Redesigning a minibinder against a Vampirovibrio tetratricopeptide repeat protein

The target was a tetratricopeptide repeat protein from Vampirovibrio: MKHLNFINKVLNFSAERYFRAAGDLFIYDGDYEAALYMIDRALEQEPDNTRAMVLKGDILFCLNKDLEALNLFNQALEFNPHYVEAYISKAGVLDVMNKPRKALECCNKAFQLLETHNRFLLPSLYDQKLVLLIRMKRFREAQKLLNMSRQHLEREEYNYLCGCYRKLLDGFCQKRRQSTSTTRPQDRALQIVTGTNIR

The starting binder had 81 residues and three helices: MSKREFKVILRNIYEKLSSSPVDEDDEEARIMLIVLKALLNYFAKKFGVDVDFDVDSKSSSLSSLIKGFAILRYAVFGYFR

Co-folded model of the target and the binder:
Amino acid sequence: MKHLNFINKVLNFSAERYFRAAGDLFIYDGDYEAALYMIDRALEQEPDNTRAMVLKGDILFCLNKDLEALNLFNQALEFNPHYVEAYISKAGVLDVMNKPRKALECCNKAFQLLETHNRFLLPSLYDQKLVLLIRMKRFREAQKLLNMSRQHLEREEYNYLCGCYRKLLDGFCQKRRQSTSTTRPQDRALQIVTGTNIR
Amino acid sequence: MSKREFKVILRNIYEKLSSSPVDEDDEEARIMLIVLKALLNYFAKKFGVDVDFDVDSKSSSLSSLIKGFAILRYAVFGYFR
């Protein structure tokens, strides 16, 4: 099968072509320096492309350049204060900077700004907020969030979150305590999920 | 996402975790490691990938773990569509 329009897309060095190349290098090759080179080419052509700014910030984040990444996410939000992906990425940087409450505020802002066209981000937002709440040891809030997500997610999306989090959170939040147990609730939950004895 | 693509993503996460020594007394890092292993195990089963999760033998920094979650999230939820 031969399509001249596919050939033209591959041979065009547009900002979109550079952006896609950067994404593939970043995710599938883990070649962050090459990904950075390609995303810089995209931004040279489209300096106010908030999508490319956020991808560059994500690449810098994985290069351990956390403040540079944060600056790019803030810059993207100056251009587009409703760009949900920027809040998601910013939350990750804030979490690494040991600011999990501010990271949670970014997640909540992202939830507020979701619309029909970017609803595909909703499972990712639930995942990120669940991880943050678990990191902060707010296990009952994470369990409640997982339960509430059922009414907002498609069945496959909810099945993913339950497959990942249900047993872990039920173990952390076990209401019927074994009063003689020396095992902490979080260690018991981890033993249930992993089948291993955690120190 | 394909089985082969998930294997590459898993390798990238494992390499990130392996490059960052951690304080083994960091309770937050230990909790986050087990959460990340639960996520990776779920997706390994979903994609039919038989992987060695010998991450139990390694210490990982909280920063590396958070970045592992981010890499998995970028790949799985596809917001680079």

The site was mostly helical. Binder helix 1 lay against target Tyr28, and helix 2 ran along target Tyr160, Cys164, Tyr165 and Phe172. Helix 3 crossed a surface where target Phe61 and Val96 sat among the acidic Asp58, Asp66, Asp95 and Asp127.

All structures and changes in binding were predictions, not measurements. Each round mutated the reference, meaning the best design so far.

Round 1 made A38S, F43Y, A70E and I71V. Binder Phe43 had rested on target Tyr160 and Ile71 on target Cys62, while the alanines grazed target Cys164 and Phe61. Bearing these mutations, the binder was predicted to bind far less strongly. No reliable pose emerged. Burying a carboxylate beside Phe61 may have been costly, but no single mutation could be blamed.

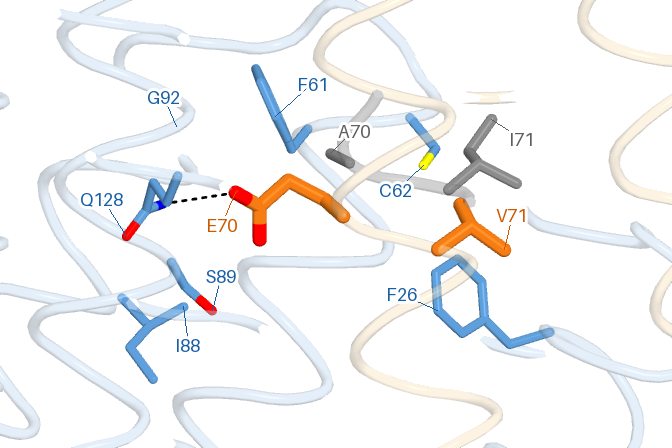
A70E and I71V near target Phe61 and Cys62, with old side chains gray, new ones orange and target residues blue. Dashes in these pictures mark polar contacts in a single prediction; the discussion ignores those that don't recur across predictions.

Round 2 made L39K and F80Y. Binder Leu39 had packed against target Cys164 and Tyr165, and Phe80 against target Ile27 and Leu55. In the prediction the pair seemed to help binding, and this variant became the reference. Lys39 formed a salt bridge with target Asp127 and hydrogen bonds to Tyr160 and Tyr165, whereas Tyr80 only brushed target Tyr28. Lysine was the likelier contributor, since its methylenes can pack like leucine while its amine reaches polar partners.

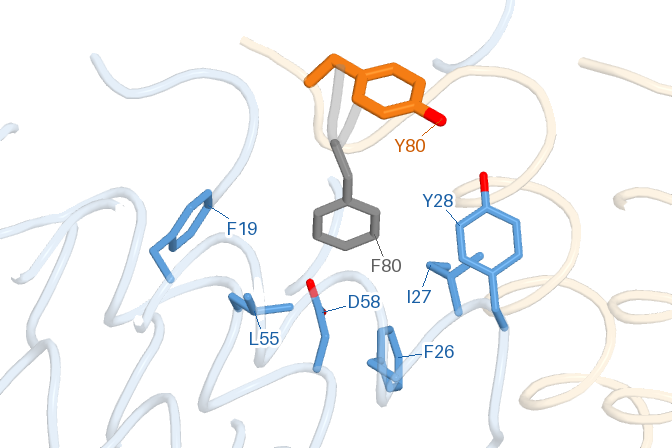
F80Y near target Ile27, Tyr28 and Leu55.

Round 3 made V35D, K67D and F77S. Binder Val35 had touched target Tyr165, and Phe77 target Pro123 and Ser124. Binder Lys67 had lain across target Phe61, hydrogen-bonding to Asn64 and pairing with Asp66. Predicted affinity went down sharply, and the binder could not be placed with confidence. Probably the set both stripped hydrophobic packing and turned attraction to Asp66 into repulsion.

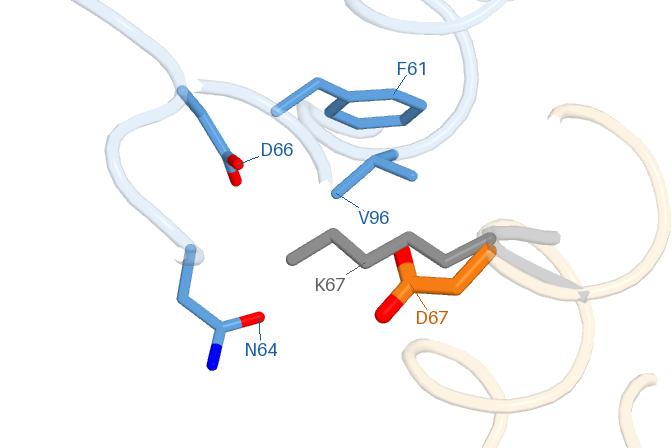
K67D, laid onto the earlier pose, near target Phe61, Asn64 and Asp66.

Round 4 made A38I, K39R and R73E. Binder Ala38 had sat against target Cys164, Lys39 had engaged target Asp127 and the two tyrosines, and Arg73 had touched target Ser124. Once these mutations were introduced, the modelled interaction weakened greatly, leaving no dependable pose. The larger side chains may have crowded Cys164, and Glu73 would have brought negative charge near Asp127.

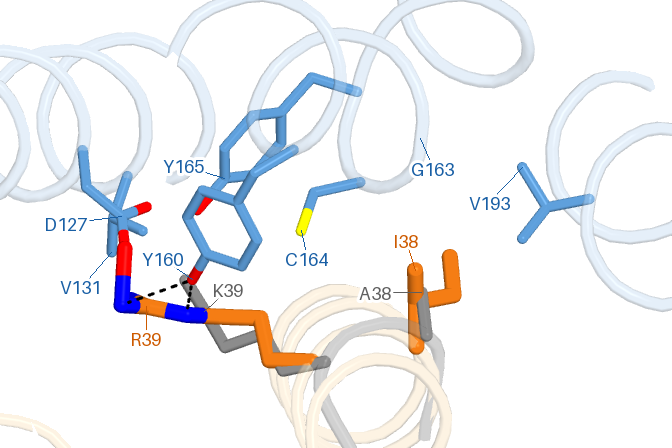
K39R and A38I near target Asp127, Tyr160, Cys164 and Tyr165.

Round 5 made K16D, Y42M, I66E and Y80M. Binder Lys16 had hydrogen-bonded to the backbone of target Cys62, and Tyr42 had leaned on target Tyr160. Ile66 had covered target Asp95 and Val96, and Tyr80 had grazed target Tyr28. Set against the reference, computed affinity came out far behind. Both methionines found packing, but Asp16 lost contact. Glu66 paired with target Arg135 yet sat close to Asp95, where repulsion may have outweighed the salt bridge.

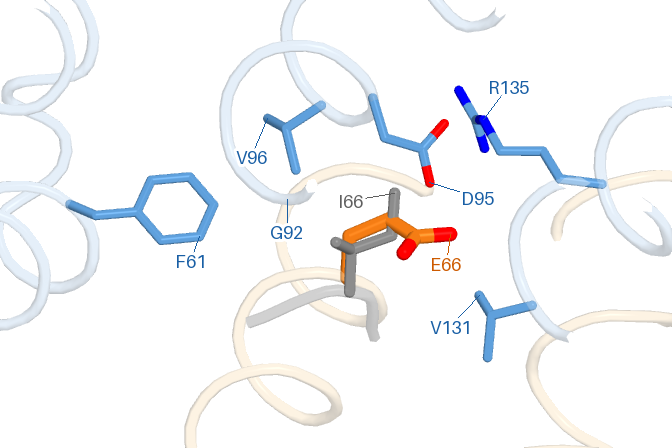
I66E near target Asp95, Val96 and Arg135.

Round 6 made Y42G, I66M, R73Q and Y74H. The first three positions had touched target Tyr160, the Asp95 and Val96 pair, and Ser124, respectively. Binder Tyr74 had met target Ile27 and hydrogen-bonded to Asp58. With these mutations, the binder was expected to bind less strongly. His74 kept that bond, Gln73 bonded to Ser124 and Met66 retained Val96. Gly42 held nothing, so lost packing and glycine's poor helix propensity were plausible causes.

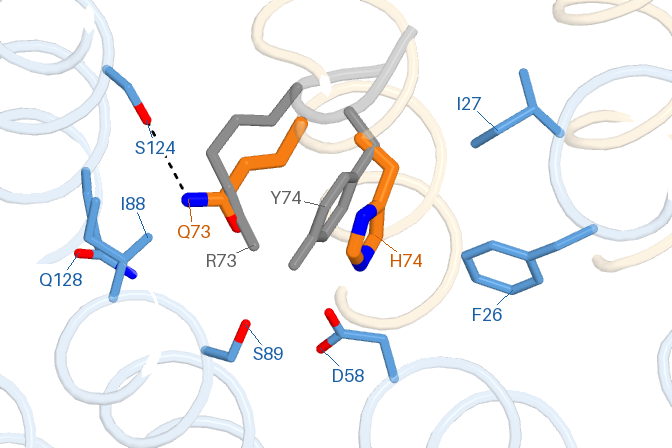
Y74H and R73Q near target Phe26, Ile27, Asp58 and Ser124.

Round 7 made E28G, K67E and R73F. Binder Glu28 had paired with target Arg135 and Lys67 with target Asp66, while Arg73 had rested on target Ser124. The set seemed to hurt predicted binding badly. The pose shifted, none of the new residues kept a steady contact, and helix 1 lost backbone hydrogen bonds to the target. The two salt bridges had probably helped position the binder.

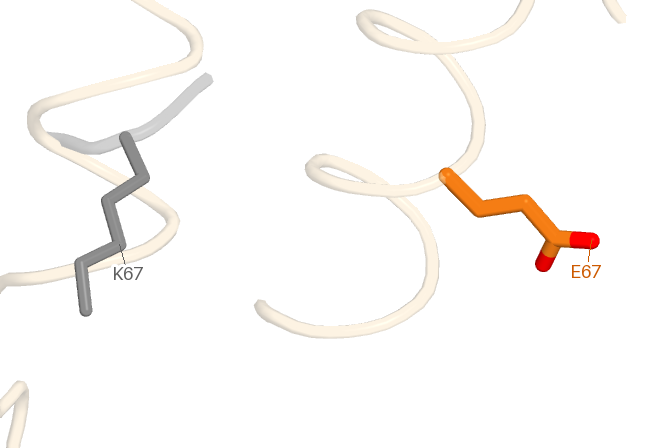
K67E, with the old binder laid onto the new pose and no target residue close enough to draw.

Round 8 made I31L, Y42T and Y74N. Binder Ile31 had touched target Phe172, Tyr42 target Tyr160, and Tyr74 target Ile27 and Asp58. Predicted affinity went up, and all three mutations entered the reference. Leu31 nestled among target Ile134, Lys137, Phe139 and Phe172. Thr42 kept Tyr160 and hydrogen-bonded to the target backbone at Gly163 and Cys164, while Asn74 traded its Asp58 bond for contact with target Phe26. A closer fit of helix 2 may have explained the gain.

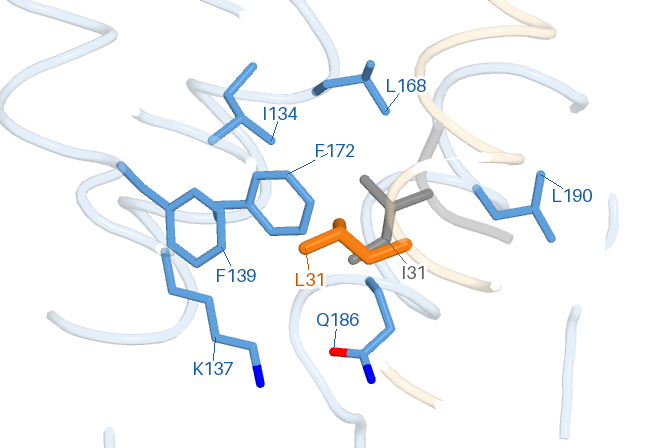
I31L among target Ile134, Lys137, Phe139 and Phe172.

Round 9 made K16L, K46E and A70H. Binder Lys16 had hydrogen-bonded to target Cys62 and Asn64, Lys46 had lain on target Tyr160, and Ala70 on target Phe61. With these in place, the modelled interaction persisted about unaltered, and the reference stayed. His70 bonded to target Asp58 and packed against Phe61 and Ser89. Leu16 lost both hydrogen bonds, and Glu46 bonded to Tyr160 but approached the like-charged target Glu156. Gains and losses may have cancelled.

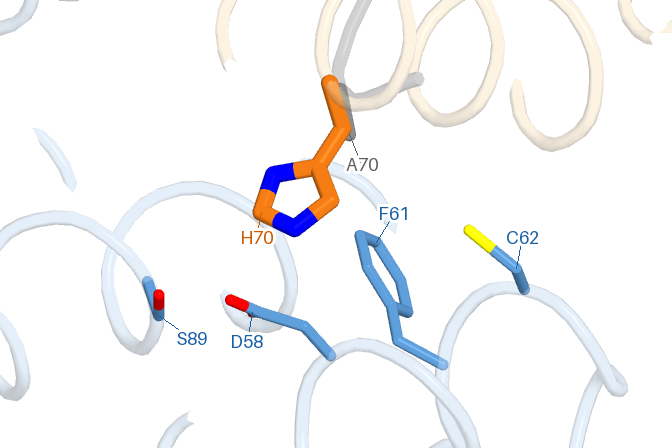
A70H near target Asp58, Phe61 and Ser89.

Round 10 made E5F and L31I. Binder Glu5 had rested on target Tyr28, and Leu31 in the pocket around target Phe139. Computed affinity came out about even with the reference, which was retained. Phe5 added contact with target Ile27, while Ile31 merely skimmed the pocket. Either these offset each other, or leucine mattered less than its contacts suggested.

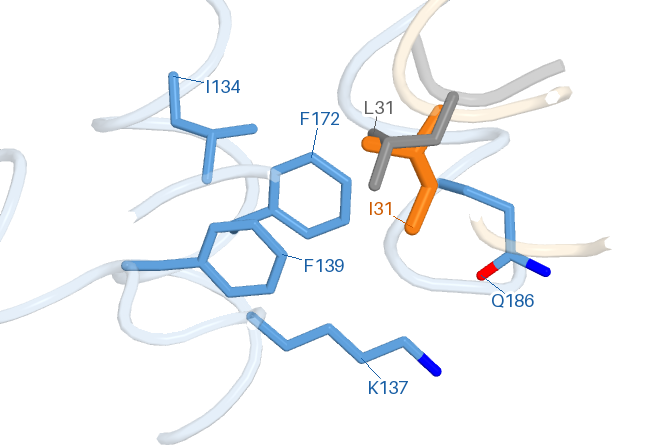
L31I near target Ile134, Lys137, Phe139 and Phe172.

Round 11 made E27K, K46R, I66T and A75E. Binder Glu27 had paired with target Arg184 and bonded to Gln186. Lys46 had touched target Tyr160, Ile66 target Asp95 and Val96, and Ala75, faintly, target Ile27. Carrying these mutations, the binder was predicted to bind far less strongly. Lys27 lost both partners, Arg46 and Glu75 made only glancing contact, and Thr66 kept its neighbours. Charge reversal beside a basic patch was one likely cost, and a polar group against Val96 possibly another.

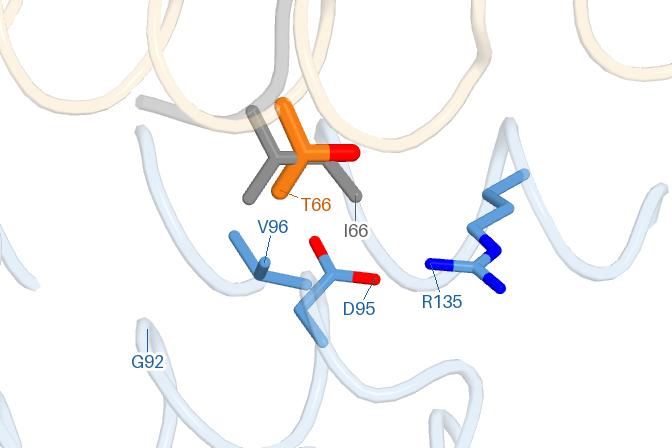
I66T near target Asp95 and Val96.

Round 12 made K39D, F43A, Y79E and Y80K. Binder Lys39 had paired with target Asp127, and Phe43 had covered target Tyr160 and Cys164. In the binder's tail, Tyr79 and Tyr80 had packed against target Leu121 and Leu55 and hydrogen-bonded to Ser89 and Asp58, respectively. The set appeared to hurt modelled binding severely, and no trustworthy pose remained. An aspartate facing Asp127 and the loss of three aromatic rings were both credible causes.

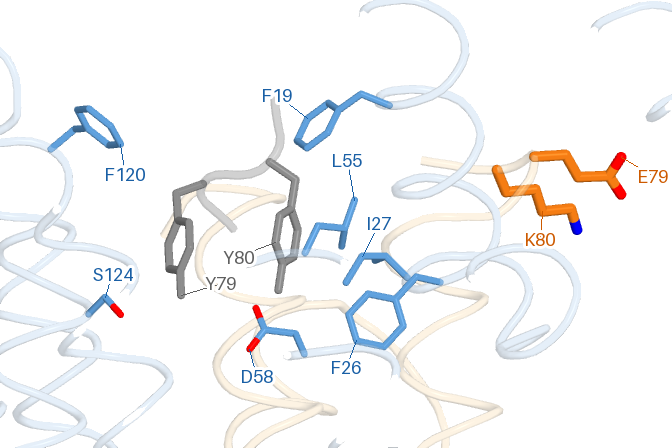
Y79E and Y80K, laid onto the earlier pose, near target Phe26, Leu55 and Asp58.

Round 13 made V8K, I9V, S20N and A70H. Binder Val8 had touched target Asp29, Ile9 had grazed target Ile27, and Ala70 had met target Phe61. Ser20, in a binder loop, had no stable partner. Predicted affinity rose, and this variant became the reference. Lys8 formed a salt bridge with Asp29 and joined Val9 against target Tyr28, while Asn20 brushed target Asn64. Binder Asn12 gained hydrogen bonds to target Phe26 and Tyr32. His70 repeated its contacts from round 9, where there had been no net gain, so the better-anchored helix 1 probably contributed.

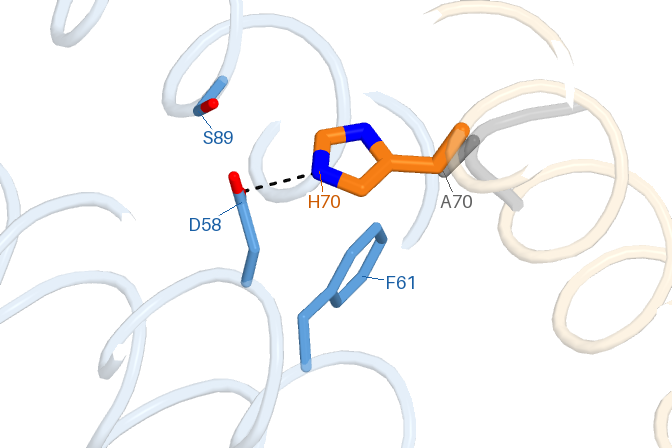
A70H beside target Asp58, Phe61 and Ser89.

Round 14 made K8P, I34V, K45N and Y80W. Binder Lys8 had paired with target Asp29, and Tyr80 had engaged target Leu55 and Asp58. Ile34 had skimmed target Leu168, and Lys45 had no lasting contact. Once these were introduced, the computed interaction weakened. Pro8 lost the salt bridge, and Trp80 lay against target Ile27 and Tyr28 without the Asp58 hydrogen bond. Val34 and Asn45 made little or no contact. Proline may also have distorted helix 1, where binder Glu5, Val9 and Asn12 lost contacts.

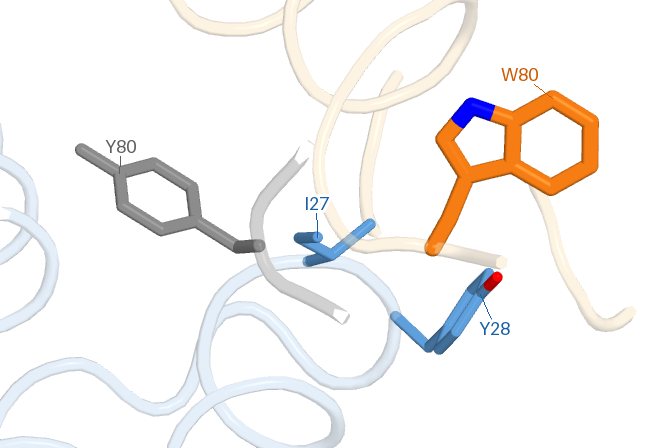
Y80W near target Ile27 and Tyr28, with the old binder laid onto the new pose.

Round 15 made E27Y, F69Y and I71V. Binder Glu27 had paired with target Lys137 in this reference, Phe69 had rested on target Val131, and Ile71 on target Cys62. Expected affinity came out behind the reference. Tyr27 packed against Lys137 and target Leu190, Tyr69 kept Val131, and Val71 switched to target Phe26. The new packing perhaps could not repay the lost salt bridge.

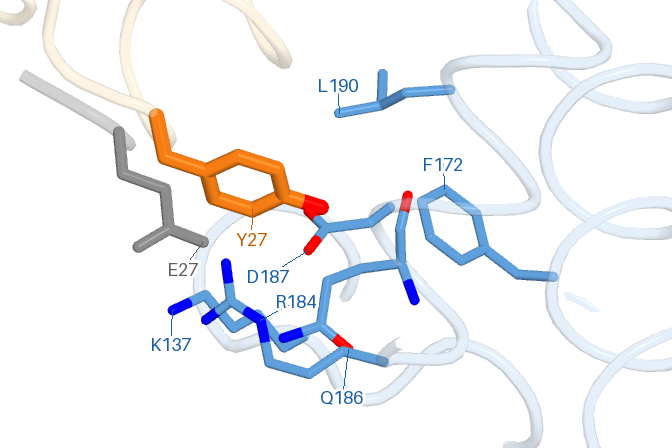
E27Y near target Lys137, Arg184 and Leu190.

Round 16 made N12L, S63I, N74R and Y80H. Binder Asn12 had hydrogen-bonded to target Tyr32 and the backbone of Phe26 and Ile27, and Tyr80 to target Asp58. Ser63 had grazed target Val96, and Asn74 target Phe26, Ile27 and Asp58. Bearing these mutations, the binder was predicted to bind less strongly. Arg74 gained a salt bridge with Asp58 and Ile63 settled on Val96, but Leu12 offered only packing and His80 lost contact. The missing hydrogen bonds probably outweighed the gains.

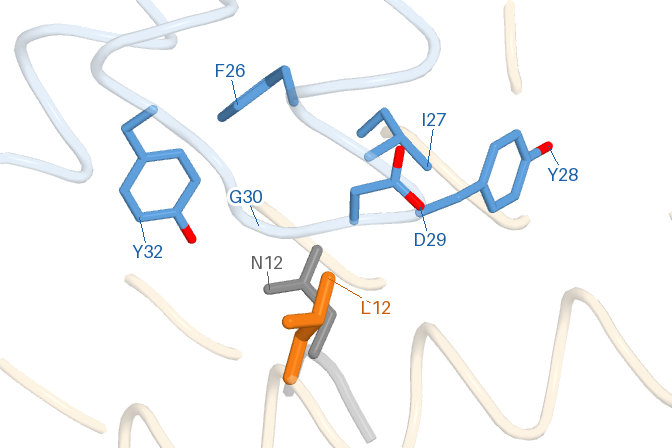
N12L near target Phe26, Ile27, Gly30 and Tyr32.

The best design came from round 13 and was predicted to bind far better than the start. It carried V8K, I9V, S20N, I31L, L39K, Y42T, A70H, Y74N and F80Y: MSKREFKKVLRNIYEKLSSNPVDEDDEEARLMLIVLKAKLNTFAKKFGVDVDFDVDSKSSSLSSLIKGFHILRNAVFGYYR

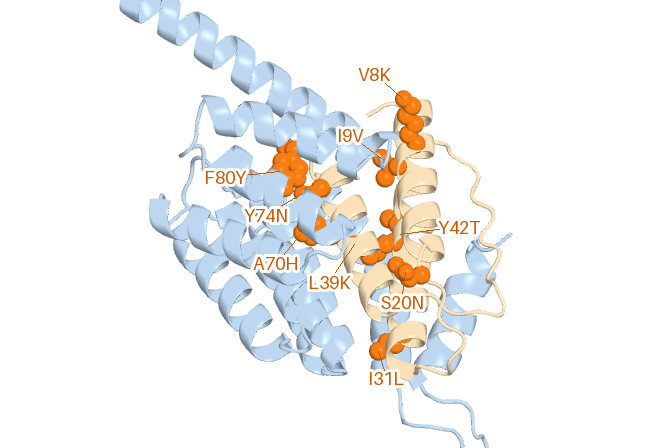
The final complex, with the target pale blue, the binder pale orange and side chains that differ from the start as orange spheres.

Because mutations always came in groups, the preference at each position remained an inference. The predictions favored complementary charges: binder lysines at 8, 39 and 67 facing target Asp29, Asp127 and Asp66, binder Arg73 also beside Asp127, and binder glutamates at 27 and 28 facing target Lys137 and Arg135. They favored hydrogen bonds from binder Asn12, Lys16 and Thr42 to the target backbone, from His70 and Tyr80 to target Asp58, and from Tyr79 to target Ser89. The better-predicted designs also kept hydrophobic side chains at binder positions 31, 35, 43, 66 and 77, with either leucine or isoleucine apparently tolerated at 31.

The predictions disfavored sets that reversed those charges, put acids beside the target's aspartates, placed glycine or proline in contacting helices, or gave up hydrogen bonds for bulk alone.